Interviewer: A tyrosine on one of the target's helices meets both CDR2 and CDR3 of our starting nanobody. The target is a RelE/ParE family toxin from a type II toxin-antitoxin system of Micromonosporaceae.

Target sequence: MTKEWQFYEAPGGGSPVQKAIGKYQLTTAELARLYVVMNRVAEGRTRPGDVKALRDGVLEVRVRIGSRNFRLAYAELDGGLVLLGLHFFHKQRQVEDRHIDTAADRLKDWLSRHGA

Starting nanobody: QVQLVETGGGLVQTGGSLRLSCKASGRFSSSFVMGWFRQAPGKERDFVAKIVVGLDITTYADSVKGRFTISRDNASNMVYLLMNNLKPEDTAVYYCAAERGFRADLFTPGDYLYWGQGTQVTVSS

A model of the two together, with the target as the first chain:
Amino acid sequence: MTKEWQFYEAPGGGSPVQKAIGKYQLTTAELARLYVVMNRVAEGRTRPGDVKALRDGVLEVRVRIGSRNFRLAYAELDGGLVLLGLHFFHKQRQVEDRHIDTAADRLKDWLSRHGA
Amino acid sequence: QVQLVETGGGLVQTGGSLRLSCKASGRFSSSFVMGWFRQAPGKERDFVAKIVVGLDITTYADSVKGRFTISRDNASNMVYLLMNNLKPEDTAVYYCAAERGFRADLFTPGDYLYWGQGTQVTVSS
């Protein structure tokens, strides 16, 4: 069963995940590496290290692109059929609580506006 | 439920350019994959290009790389195919296609649920 990725949209219609991806200036090849891992998650074919459960309903996709470790924080919605991307960031040493808090706040905002 | 309408087809001489447009109506998801396919007379419907809307990841068939550009309008449900340096072998009916959610493969017609009616592109010598 293939799950569907969606990205969180701010109340004003912006896409913080797309803006974050743009900020890091990933090349086409680098974006393709992110896409491969996201597709494994959507297809239920995760490998060890692809995903980690965090807190407050937030999980993360983990991907290494060159020397940089990126994270896409997400939540599972609609009985696990929807994967909602919440926050994209470069992990320096360890995931700080502020990134998890950002993702959790976006999830709460999304659910308040989309009838969850 | 997504409805797709293509426009921009026509007759053009070799070396010319056309821009095809695809308007998607109905509910639109940032995770949509939009694609273009083409069908030449007597042939099957072949992949041309696709865009993963939420990531702006584009992929092209080898036969059109460097000549064709797929893009989308951030403010609308519009997807475009800019076709430069057209050749007689580009003559075909061009179809816009869409799929909810995205997967790595999406390269065959059977991978897409939603289709437009097609627009004819004819490239004369």

How do they fit together?

Designer: That tyrosine is Y35, numbering each chain sequentially rather than by an antibody scheme. The binder's V52, L55, I57 and F102 surround it, while CDR1 hydrogen-bonds to the target strand running from E4 to F7. These structures and all the outcomes are computed, with no measured affinities behind them.

Interviewer: Does the first step, L55M, make a better binder?

Designer: Yes, it is predicted to be far better, and becomes the best design so far. Leucine at this CDR2 position touches the target's F7 and Y35. Methionine keeps those and also reaches L34 and M38, so its longer, flexible chain probably fills this hydrophobic patch more fully.

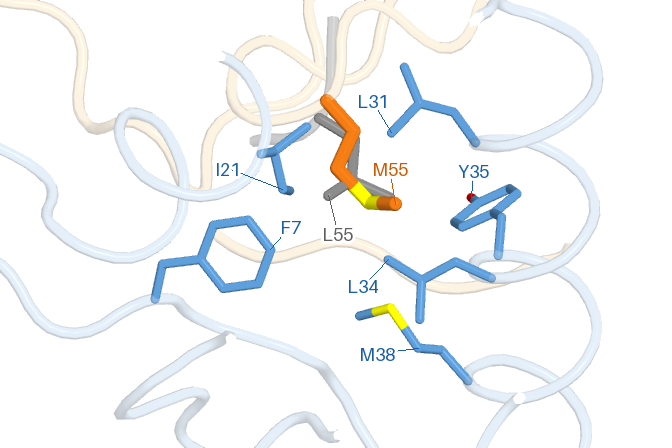
Binder mutation L55M, with the old side chain gray, the new one orange, and target residues including F7, L34, Y35 and M38 blue. Dashes in these pictures mark polar contacts in a single prediction; the text follows the consensus of the predictions, so the two can differ.

Interviewer: How does I57V bind compared with that design?

Designer: Far more weakly, by prediction. CDR2's I57 rests against the target's L31 and Y35, and valine, a carbon shorter, may not reach them. The variant has no reliable modelled placement, so that is an inference.

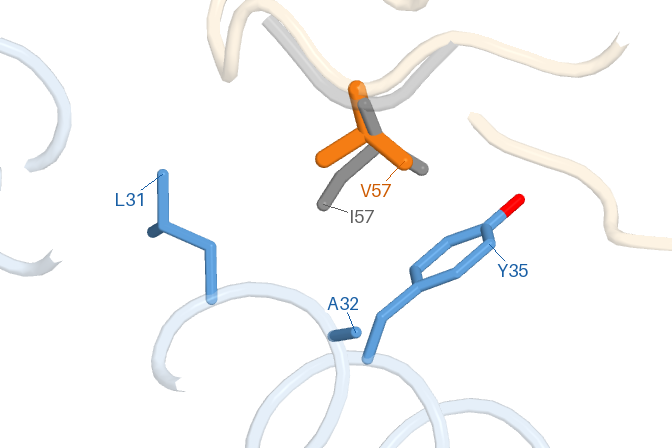
I57V laid onto the earlier design's pose, beside target L31, A32 and Y35.

Interviewer: R27A/V52A: stronger or weaker?

Designer: Much weaker, as computed. R27 in CDR1 only grazes the target's G13, while V52 in CDR2 leans on Y35. Lost packing against the tyrosine is plausible, but the variant's pose is uncertain and neither mutation is tested alone.

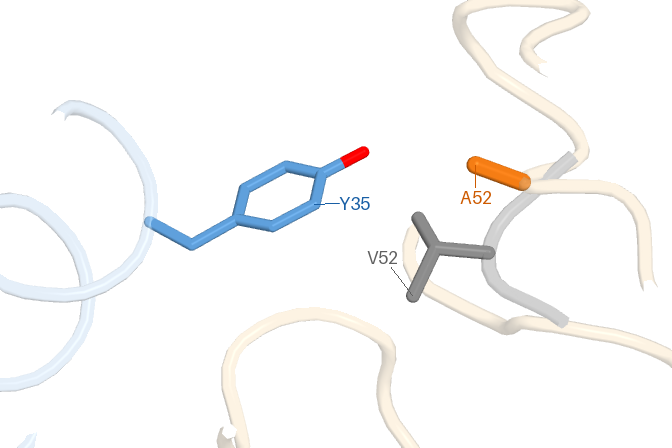
V52A beside target Y35.

Interviewer: Should F102L go into affinity maturation?

Designer: No, it is predicted to undermine binding badly. F102 in CDR3 makes a backbone hydrogen bond with the target's W5 and nestles among W5, F7, Y35 and M38. Leucine gives no dependable pose; it probably cannot replace a broad ring in such aromatic surroundings.

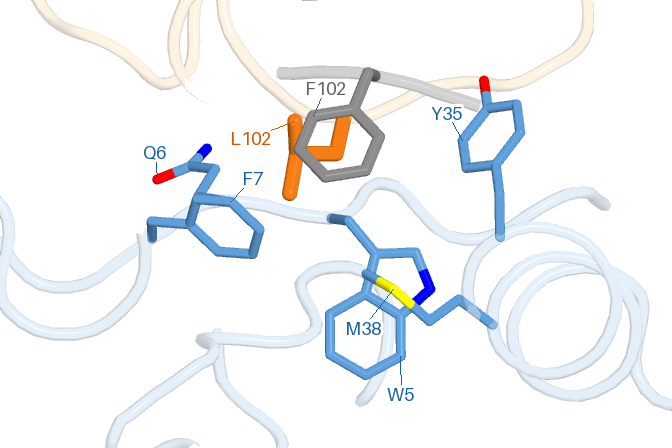
F102L laid onto the earlier design's pose, among target W5, F7, Y35 and M38.

Interviewer: Is M55F/F102A a better binder than the best design so far?

Designer: No, the prediction is far poorer. Both original residues touch the target's F7, Y35 and M38. A ring added at 55 apparently cannot make up for one removed at 102, though with no trustworthy structure and both changed together, the blame stays undivided.

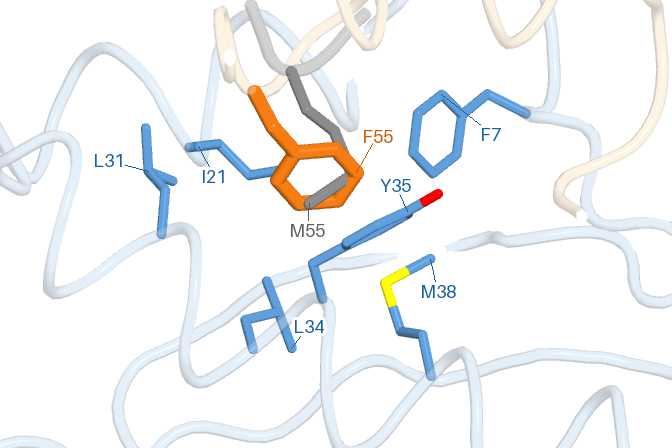
M55F among target F7, L31, L34, Y35 and M38.

Interviewer: Describe how V52A/R100G binds by comparison.

Designer: Much more weakly in the model, so we still carry only L55M. V52 contacts the target's Y35, whereas CDR3's R100 just brushes E4 and Q6. The variant cannot be placed with confidence. Both pairs containing V52A fare badly, which casts suspicion on it without isolating it.

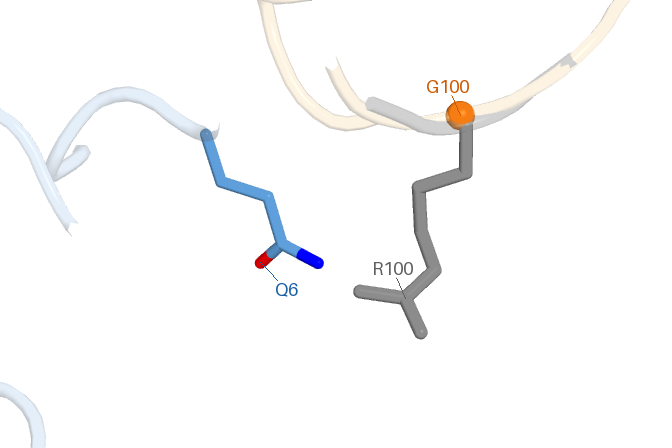
R100G laid onto the earlier design's pose, near target Q6.

Interviewer: Which word fits E99R/T108S, stronger or weaker?

Designer: Stronger, by a large predicted margin, and both CDR3 mutations are carried forward. E99 puts a negative charge near the target's E4; arginine turns that likely repulsion into a salt bridge. Neither residue at 108 makes steady contact, so the charge reversal is the likelier cause, although this step doesn't separate them.

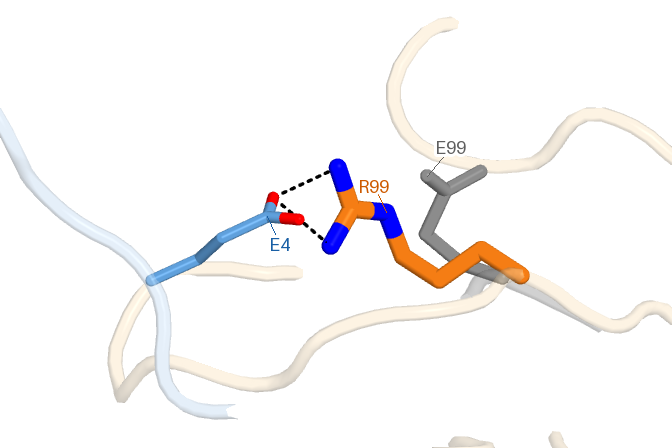
E99R beside target E4.

Interviewer: Does G101H belong in affinity maturation?

Designer: No, it is expected to hurt binding greatly. This CDR3 glycine skims the target's E4, W5 and Q6. Histidine lies against E4 and Q6 and hydrogen-bonds to Q6. Elsewhere, the binder's R103 gains contact with E4, while its S30 loses a hydrogen bond to the target's E9. Those contacts don't readily explain so large a drop; perhaps the loop needs glycine's flexibility.

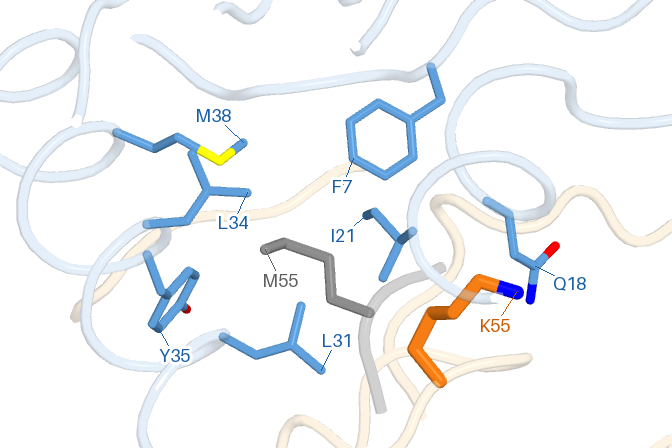
M55K laid onto the earlier design's pose, among target F7, L34, Y35 and M38.

Interviewer: One step comes before G101H, made on the same best design so far. Does S29V/M55K bind better?

Designer: No, it is predicted to be a far poorer binder. S29 in CDR1 hardly meets the target's E9, but M55 sits against F7, L34, Y35 and M38. Burying lysine's charge there is probably costly. No convincing pose emerges, and S29V may contribute too. Neither this pair nor G101H is kept.

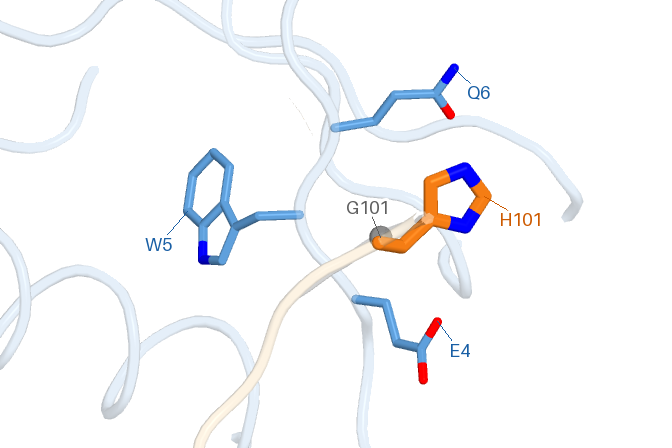
G101H beside target E4, W5 and Q6.

Interviewer: How does R99T compare with the best design so far?

Designer: Its modelled binding is far weaker. Threonine makes no steady contact, so the salt bridge to the target's E4 disappears, and the binder's S30 also loses a hydrogen bond to E9. With S108 still present, this isolates position 99: arginine seems to offer more than relief from repulsion.

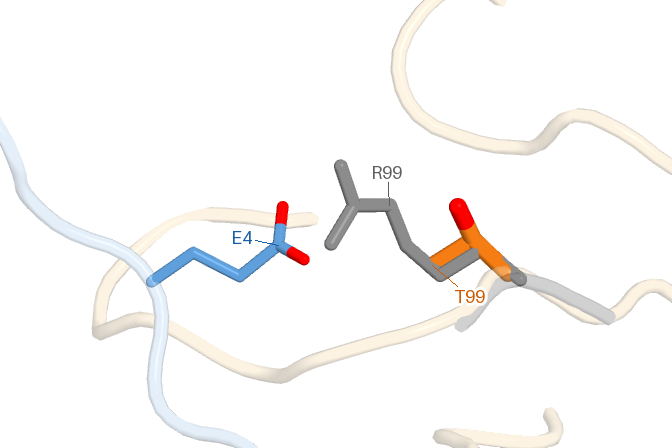
R99T beside target E4.

Interviewer: Stronger or weaker with M55L/R99E?

Designer: Far weaker, the prediction says. The restored leucine contacts only the target's F7, and glutamate again faces E4. Hydrogen bonds from the binder's S30 to E9 and from its V53 to Q18 vanish too. S108 evidently cannot sustain the gains alone.

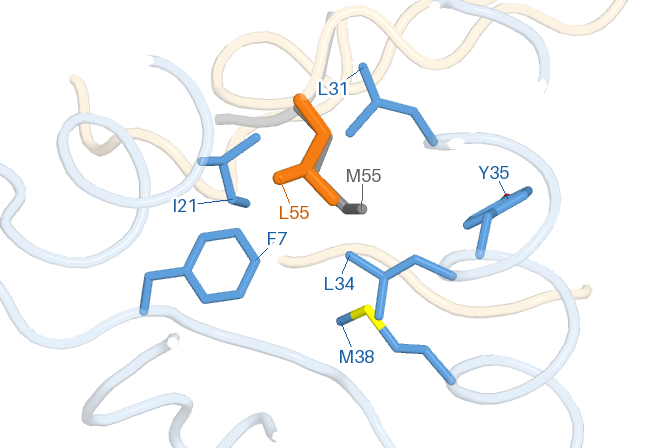
M55L among target F7, L34, Y35 and M38.

Interviewer: Would you take S30L into affinity maturation?

Designer: No, it lowers predicted binding. This CDR1 serine touches the target's F7 and Q18 and hydrogen-bonds to E9 and S15. Leucine touches S15 and Q18 but makes none of those bonds. The binder's V53 also loses its bond to Q18, though its I57 gains contact with A32. A small hydroxyl probably suits this polar spot better.

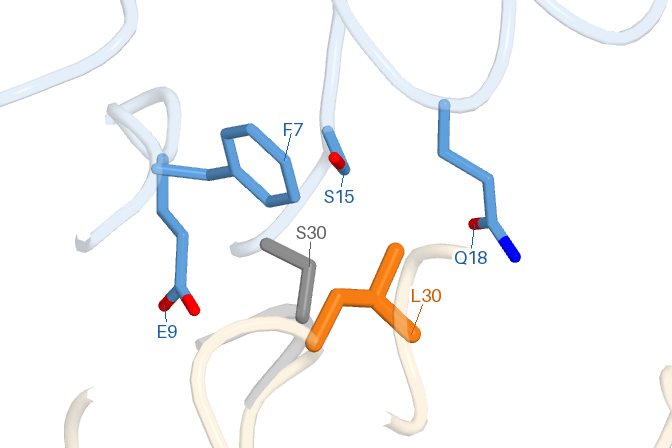
S30L among target F7, E9, S15 and Q18.

Interviewer: Is the V53L version a better binder?

Designer: No, the two are computed to be on par, so valine stays. Either residue at this CDR2 position hydrogen-bonds to the target's Q18 through its backbone, which may explain why the swap matters little.

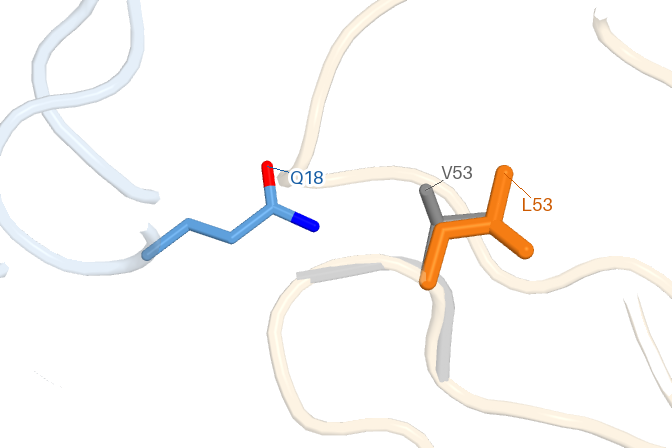
V53L beside target Q18.

Interviewer: Describe the binding of S30I/M55F.

Designer: It is predicted to be weaker than the best design so far. Isoleucine retains contact with the target's F7 and Q18 but forfeits the hydrogen bonds to E9 and S15. Phenylalanine keeps methionine's partners and adds L31. Among other shifts, the binder's R100 gains a salt bridge to E9, its I57 leaves L31, and its V53 loses the bond to Q18. The resemblance to S30L suggests position 30, but M55F's own effect remains unknown.

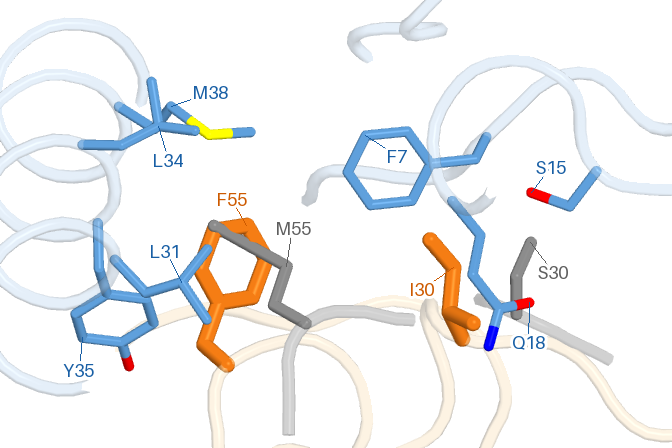
M55F and S30I with target F7, S15, Q18, L31, L34, Y35 and M38.

Interviewer: And S29M, stronger or weaker?

Designer: Neither; predicted binding is about equal, and serine stays. Methionine settles against the target's E9, which serine only grazes, but nonpolar contact with a charged loop residue probably earns little.

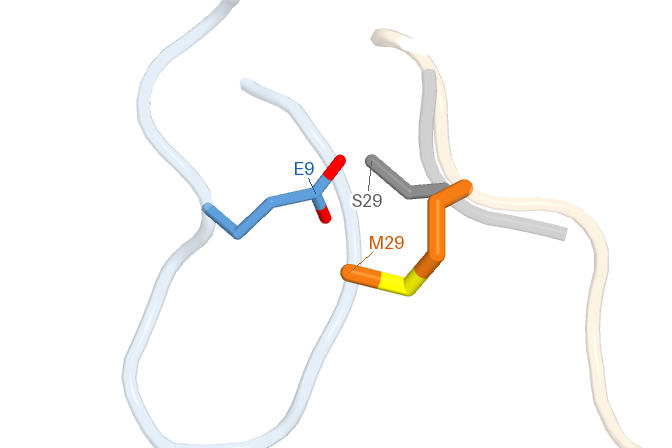
S29M beside target E9.

Interviewer: Which design is best overall?

Designer: L55M/E99R/T108S, predicted to bind far better than the start, with a confidently modelled interface.

Final sequence: QVQLVETGGGLVQTGGSLRLSCKASGRFSSSFVMGWFRQAPGKERDFVAKIVVGMDITTYADSVKGRFTISRDNASNMVYLLMNNLKPEDTAVYYCAARRGFRADLFSPGDYLYWGQGTQVTVSS

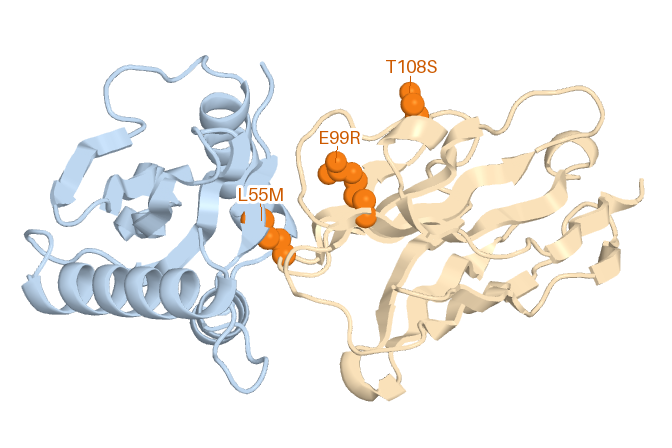
The final complex, target pale blue and binder pale orange, with side chains that differ from the start as orange spheres.

Interviewer: What does this target want from a binder?

Designer: The predictions favor close hydrophobic packing around the target's Y35 and F7: flexible methionine at binder position 55, an aromatic ring at 102, isoleucine at 57 and probably valine at 52. Beside that core, they favor arginine at 99 facing the target's E4, serine at 30 bonding to E9 and S15, and glycine at 101. Binder positions 29 and 53 tolerate methionine and leucine, respectively, without benefit.

They disfavor shrinking the core side chains, an acid at 99, a bulky nonpolar residue at 30 and, probably, a charge at 55. Extra contacts alone do not ensure better predicted binding; the chemistry has to suit the site.